Side-chain edits in a minibinder against a BED-type domain-containing protein from Araneidae

Target sequence: MPRKCVFNALWLTRREYSAWIAVSDSKTKARCRLCIKDFDIGRMGESALKSHMAVLRHSMSIQPHHDTHNLRF

Starting binder sequence: QEEEEEEEEEELNELLLAFMRNLVRRLLRAYKEYKKGGGEGKREFRRLHRRFREAVKVAREVSEKRPESKTRRLERKVARFRRFVEAIERLFEQ

Backbone model:
């Protein structure tokens, strides 16, 4: 029987994760505070966190576009 | 070791700012939908606003863990996002 990865409490102290990662009710899931959703870590463990970060970065890429012209950031 | 730490913190800052910028853009879009008479715009705005508030909390926690000089830019941009979102929110109350 394949063993599932479980949430690693040390992720809460890692600089690249600690701000957005949270404990889930399930030990084979983690919670993303930015998405306000749990995601599976049982299959890939920490790689799931890295994949989630990549999705966040990719989907949140700034598009140089005129429709945000009036936003002063 | 110090350089790696700074690089990771910069990446987190950029992630947070990009995420919040996207939320602000979507919040504005939801307001425009609402203004055209769409009930879905108001529901979508509420949903996105909750995410925005959580992102502000995350940014605050990041700022609390680092020297002020390293987080001033993050805090300044977050404050601008908050003011813009609050302005949109007031338009809903009219």
């Amino acid at each position: 029987m394949p063993r599932k990865c479980v949430f690693n409490a040390l992720w809460l102290t890692r600089r690249e994760y600690s701000a957005w990662i949270a404990v889930s009710d399930s030990k084979t899931k983690a919670r993303c505070r930015l998405c306000i959703k749990d995601f599976d870590i049982g299959r890939m463990g920490e790689s799931a966190l890295k994949s989630h970060m990549a999705v966040l970065r990719h989907s949140m890429s700034i598009q140089p576009h005129h429709d945000t012209h009036n936003l002063r950031f | 070791q110090e350089e790696e730490e700074e690089e990771e913190e910069e990446e987190l800052n950029e992630l947070l700012l990009a995420f919040m910028r996207n939320l602000v853009r979507r919040l504005l879009r939801a307001y425009k939908e609402y203004k055209k008479g769409g009930g879905e715009g108001k529901r979508e705005f509420r949903r996105l606003h909750r995410r925005f508030r959580e992102a502000v909390k995350v940014a605050r926690e990041v700022s609390e863990k680092r020297p002020e000089s390293k987080t001033r830019r993050l805090e300044r941009k977050v404050a601008r996002f908050r003011r813009f979102v609050e302005a949109i929110e007031r338009l809903f109350e009219q």

Every structure and binding outcome here comes from computation, not experiment.

1. Binder Phe81, which lay against target Phe73 from helix 3, was changed to Val. The edit was predicted to be neutral, and the starting design remained the incumbent. Valine only grazed Phe73, suggesting that this aromatic pairing contributed little.

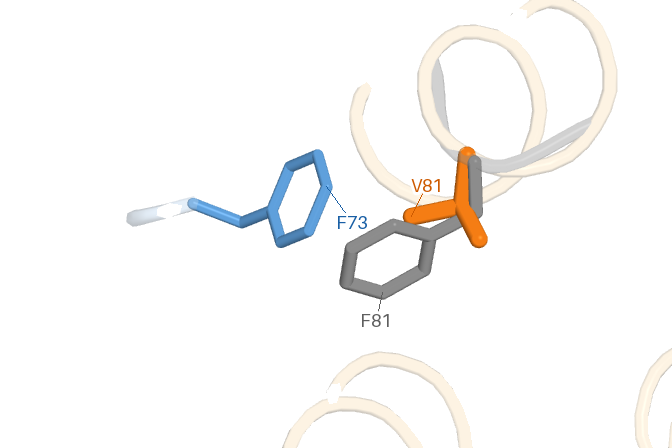
Phe81 to Val beside target Phe73, with the old side chain gray, the new one orange and target residues blue. Each close-up shows one of several predicted models, with close polar atoms joined by dashes; the text goes by what most predictions agree on, which may be fewer bonds.

2. Glu9 in binder helix 1, packed against target Arg15 and salt-bridged to it, became Asp. The variant outperformed in silico and became the incumbent. The shorter acid gave up the packing but kept the bridge, while binder Phe84 gained contact with target Phe73. Charge may matter more than reach here, though the contacts do not clearly explain the gain.

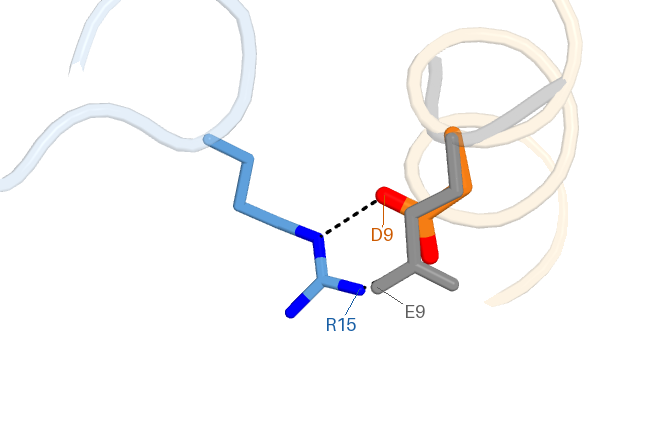
Glu9 to Asp beside target Arg15.

3. Leu12 in binder helix 1, which only brushed target Arg15, Ala19 and Trp20, was changed to Met. Predicted binding was about the same, and the edit was not kept. Methionine settled against Ala19 and Trp20, but the binder shifted and its Arg80 and Phe84 left target Phe73, perhaps offsetting the gain.

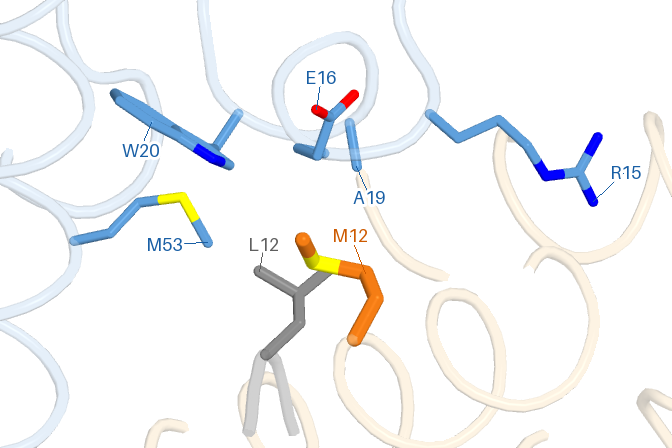
Leu12 to Met among target Arg15, Glu16, Ala19, Trp20 and Met53.

4. Two edits fell in binder helix 1: Leu16 to Val and Arg21 to Lys. Leu16 had rested on target Leu34, whereas Arg21 had no stable partner. Together they were predicted to be neutral, and the incumbent stayed. Valine lost Leu34, and lysine just reached target His65. A new hydrogen bond from binder Lys65 to target Ser18 may have helped compensate.

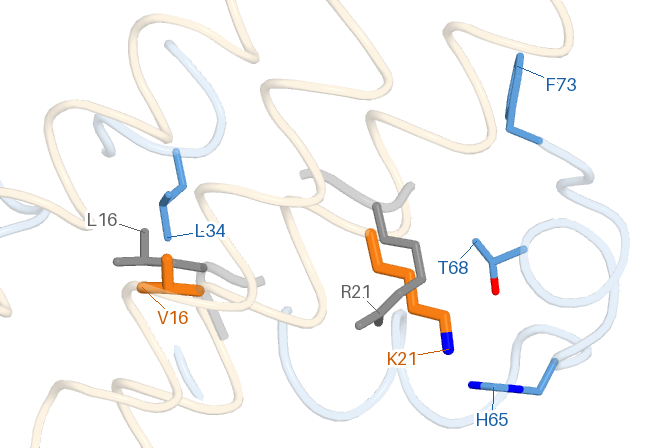
Arg21 to Lys and Leu16 to Val, with target Leu34, His65, Thr68 and Phe73.

5. Val58 in binder helix 2, nestled against target Ala19, Arg33 and Leu34, became Ala. The variant performed much like the incumbent in silico and was set aside. Alanine retained only Ala19, while binder Arg51 gained a hydrogen bond to the backbone of target Cys35. A methyl group apparently sufficed at this position.

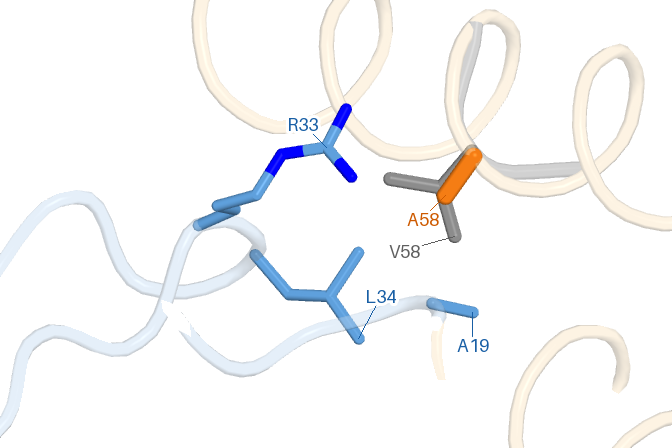
Val58 to Ala beside target Ala19, Arg33 and Leu34.

6. This variant combined binder Leu12 to Lys, Ala18 to Gly and Val58 to Gly. Leu12 had lightly touched the target around Ala19, Ala18 had met Met60, and Val58 had contacted Ala19, Arg33 and Leu34. It was predicted to bind far worse and was discarded. No reliable binding arrangement emerged. Glycines remove packing surface and destabilize helices, and lysine put a positive charge near target Arg15, but no single cause could be isolated.

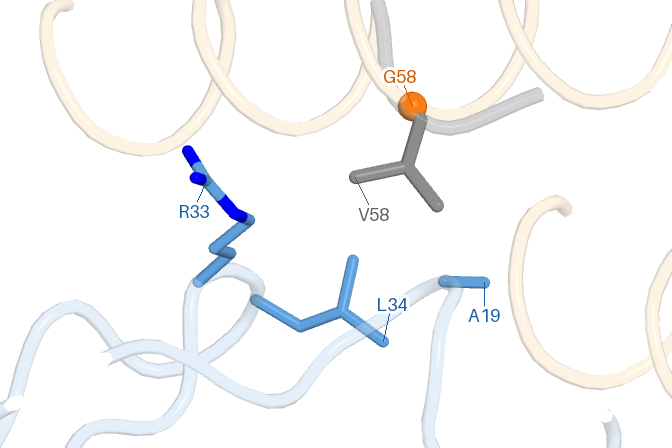
Val58 to Gly, with target Ala19, Arg33 and Leu34.

7. Val24 in binder helix 1, in faint contact with target Leu71 and Phe73, was changed to Ile. The edit was computed to be neutral and was not retained. The larger side chain sat against Phe73, but extra contact with the target's terminal residue seemed to be worth little.

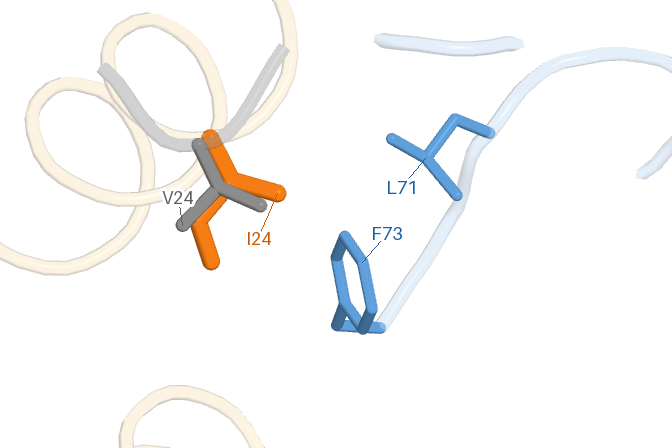
Val24 to Ile beside target Leu71 and Phe73.

8. Binder Arg21 to Lys, Glu54 to Asp and Phe81 to Thr were made together. Arg21 had no lasting contact, Glu54 packed and formed a salt bridge with target Arg33, and Phe81 now only skimmed Phe73. The variant underperformed in silico, leaving the incumbent in place. Lys21 reached target Met60, Thr81 lost contact, and Asp54 left Arg33, merely brushing Ile36. Since substitutions at 21 and 81 had been tolerated earlier, the lost bridge was a plausible, though unproven, cause.

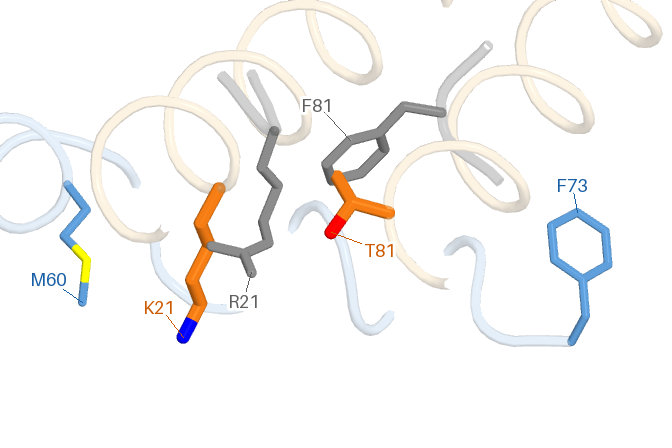
Arg21 to Lys and Phe81 to Thr, with target Met60 and Phe73.

9. Binder Leu15, which lay on target Leu56 and Arg57, became Phe, and Leu91, without a steady partner in helix 3, became Arg. The variant was predicted to bind far more tightly and became the incumbent. In a shifted pose, Phe15 spanned target Leu34, Met53, Leu56, Arg57 and Met60, while Arg91 and binder Leu28 and Ala87 met target Phe73. The broad ring probably covered this largely hydrophobic patch better than leucine, although neither edit was tested alone.

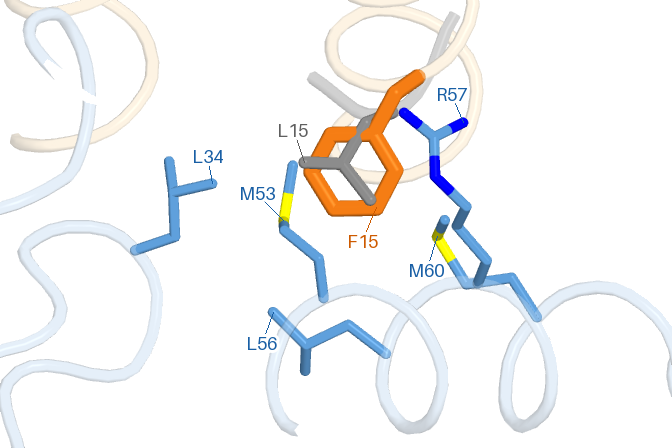
Leu15 to Phe among target Leu34, Met53, Leu56, Arg57 and Met60.

10. Binder Arg51, against target Ile36, was changed to Phe, and Arg80, against target Thr68, to Thr. The pair was predicted to be neutral and was not carried forward. Phe51 contacted target Cys35, Ile36 and Phe73, while Thr80 had no stable partner. The pose moved and binder Phe19, Leu23 and Arg26 met Phe73 as Leu28 left it, apparently an even exchange.

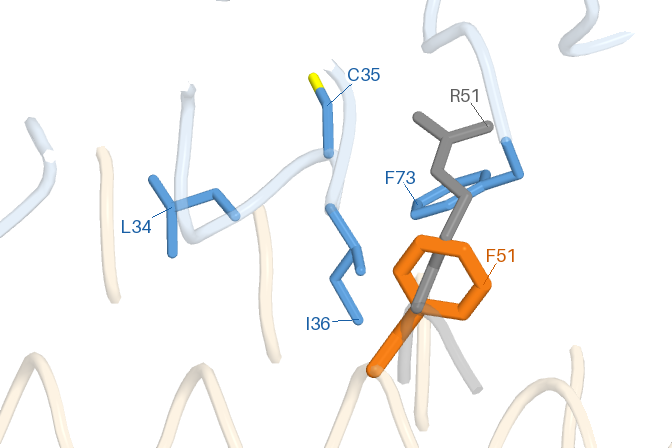
Arg51 to Phe, with target Leu34, Cys35, Ile36 and Phe73.

11. In binder helix 2, Arg50 to Trp was paired with Glu54 to Tyr. Arg50 had leaned on target Ile36, and Glu54 had held its salt bridge to Arg33. The combination was computed to be unfavorable and was dropped. Trp50 kept Ile36, and Tyr54 hydrogen-bonded to Arg33 and packed against it and Leu34. However, the charge pair was gone, and binder Phe15 lost target Arg57 and Met60; either change could have contributed.

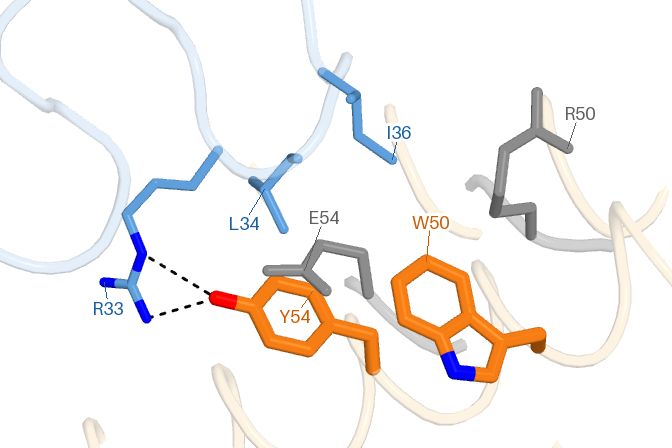
Glu54 to Tyr and Arg50 to Trp, with target Arg33, Leu34 and Ile36.

12. The next edits were binder Asn22 to Glu, Val58 to Trp and Ala87 to Glu. Asn22 had touched target Met60, Val58 had touched Ala19, Arg33 and Leu34, and Ala87 had touched Phe73. The variant was predicted to bind far more weakly, and the incumbent stood. The complex could not be modelled with confidence. Tryptophan may have overfilled a site suited to small residues, and both glutamates brought charge toward nonpolar partners.

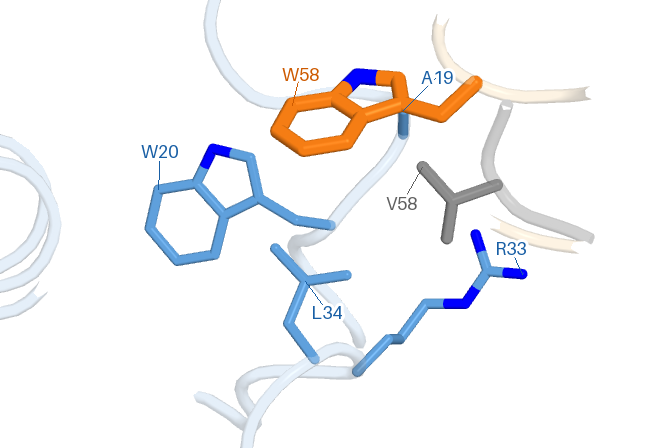
Val58 to Trp, with target Ala19, Trp20, Arg33 and Leu34.

13. Binder Leu12 to Met was combined with Ala55 to Ser and Phe84 to Ile. Leu12 had grazed target Ala19, Ala55 had grazed Leu34, and Phe84 had rested on Leu71 and Phe73. The set was predicted to be beneficial and became the incumbent. Met12 packed against target Ala19 and Met53, while Ser55 and Ile84 only brushed Leu34 and Phe73, respectively. Binder Glu5 gained a salt bridge to target Arg15, and binder Arg51 a hydrogen bond to the target's Cys35 backbone. Met12 alone had been neutral in an earlier background, so the gain may have depended on its companions or on Phe15.

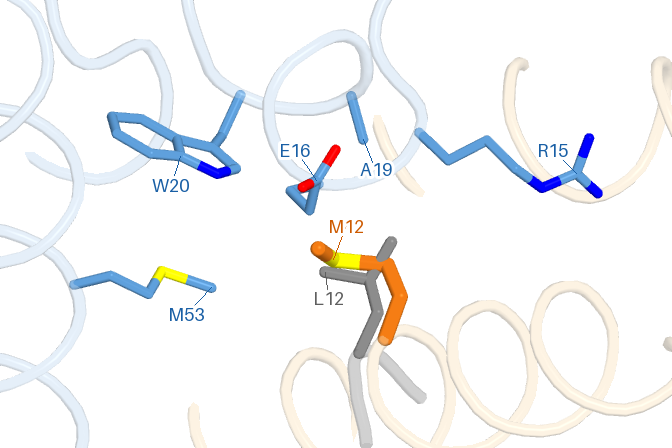
Leu12 to Met, with target Arg15, Glu16, Ala19, Trp20 and Met53.

14. Lys32 in binder helix 1, which had no consistent target contact, became Arg. Predicted binding hardly changed, and the edit was not adopted. Arginine only skimmed target Arg72 and Phe73, consistent with a peripheral position.

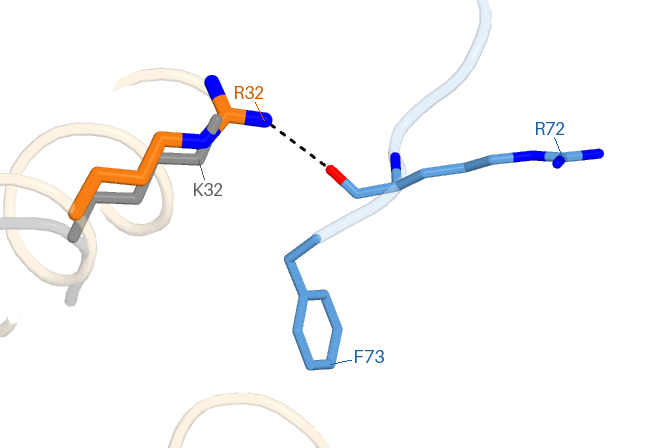
Lys32 to Arg beside target Arg72 and Phe73.

15. Phe19 in binder helix 1, lying against target Leu34 and Met60, was changed to Met. The edit was predicted to be deleterious and was rejected. Methionine kept Leu34 but lost Met60, and binder Met12 and Ala18 lost target Ala19 and Met60, respectively. A flexible chain evidently replaced the broad, rigid ring poorly.

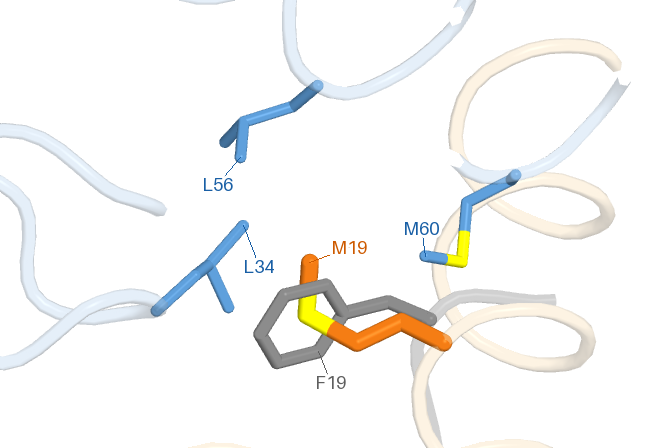
Phe19 to Met among target Leu34, Leu56 and Met60.

16. Binder Phe19 to His, Leu28 to Ile and Glu61 to Met were introduced together. Phe19 had contacted target Leu34 and Met60, Leu28 had lain on Phe73, and Glu61 had formed a salt bridge with Arg33. The variant underperformed by a wide margin in silico and was not kept. His19 retained only Leu34, Ile28 moved to target Leu71, and Met61 traded the bridge for packing on target Ala19. A smaller, polar ring and a lost charge pair may both have been costly.

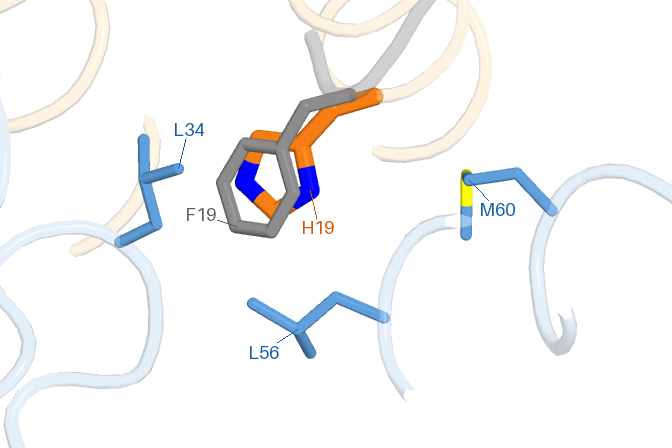
Phe19 to His among target Leu34, Leu56 and Met60.

The best design was variant 13, predicted to bind far better than the start, with a confidently modelled interface. It carried Glu9 to Asp, Leu12 to Met, Leu15 to Phe, Ala55 to Ser, Phe84 to Ile and Leu91 to Arg.

Final binder sequence: QEEEEEEEDEEMNEFLLAFMRNLVRRLLRAYKEYKKGGGEGKREFRRLHRRFRESVKVAREVSEKRPESKTRRLERKVARFRRIVEAIERRFEQ

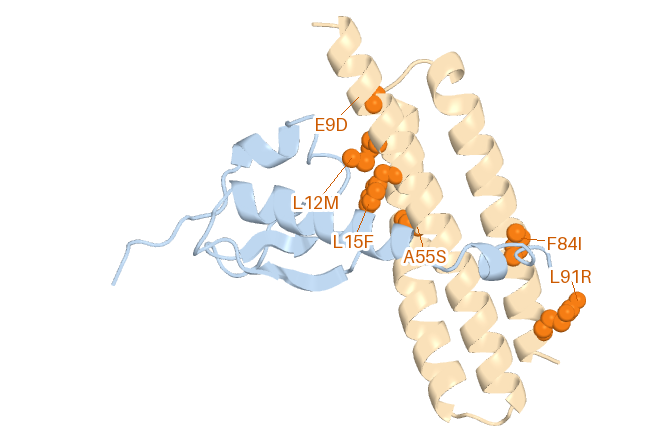
The final complex, with the target pale blue, the binder pale orange and side chains differing from the start as orange spheres.

The predictions favored broad hydrophobic coverage of target Leu34, Met53, Leu56 and Met60, supplied by binder Phe15 and Phe19, with Met12 alongside. Around this core they favored acids: binder Glu5 and Asp9 facing target Arg15, and Glu54 and Glu61 facing Arg33. Binder position 58 suited a small nonpolar residue, Val or Ala, while rearranging contacts with the target's Leu71 to Phe73 tail generally mattered little. The clearest edit to avoid was replacing Phe19. Glycine or tryptophan at 58, new charges facing nonpolar surface, and loss of the Arg33 salt bridges also appeared disfavored, though each was seen only alongside other edits.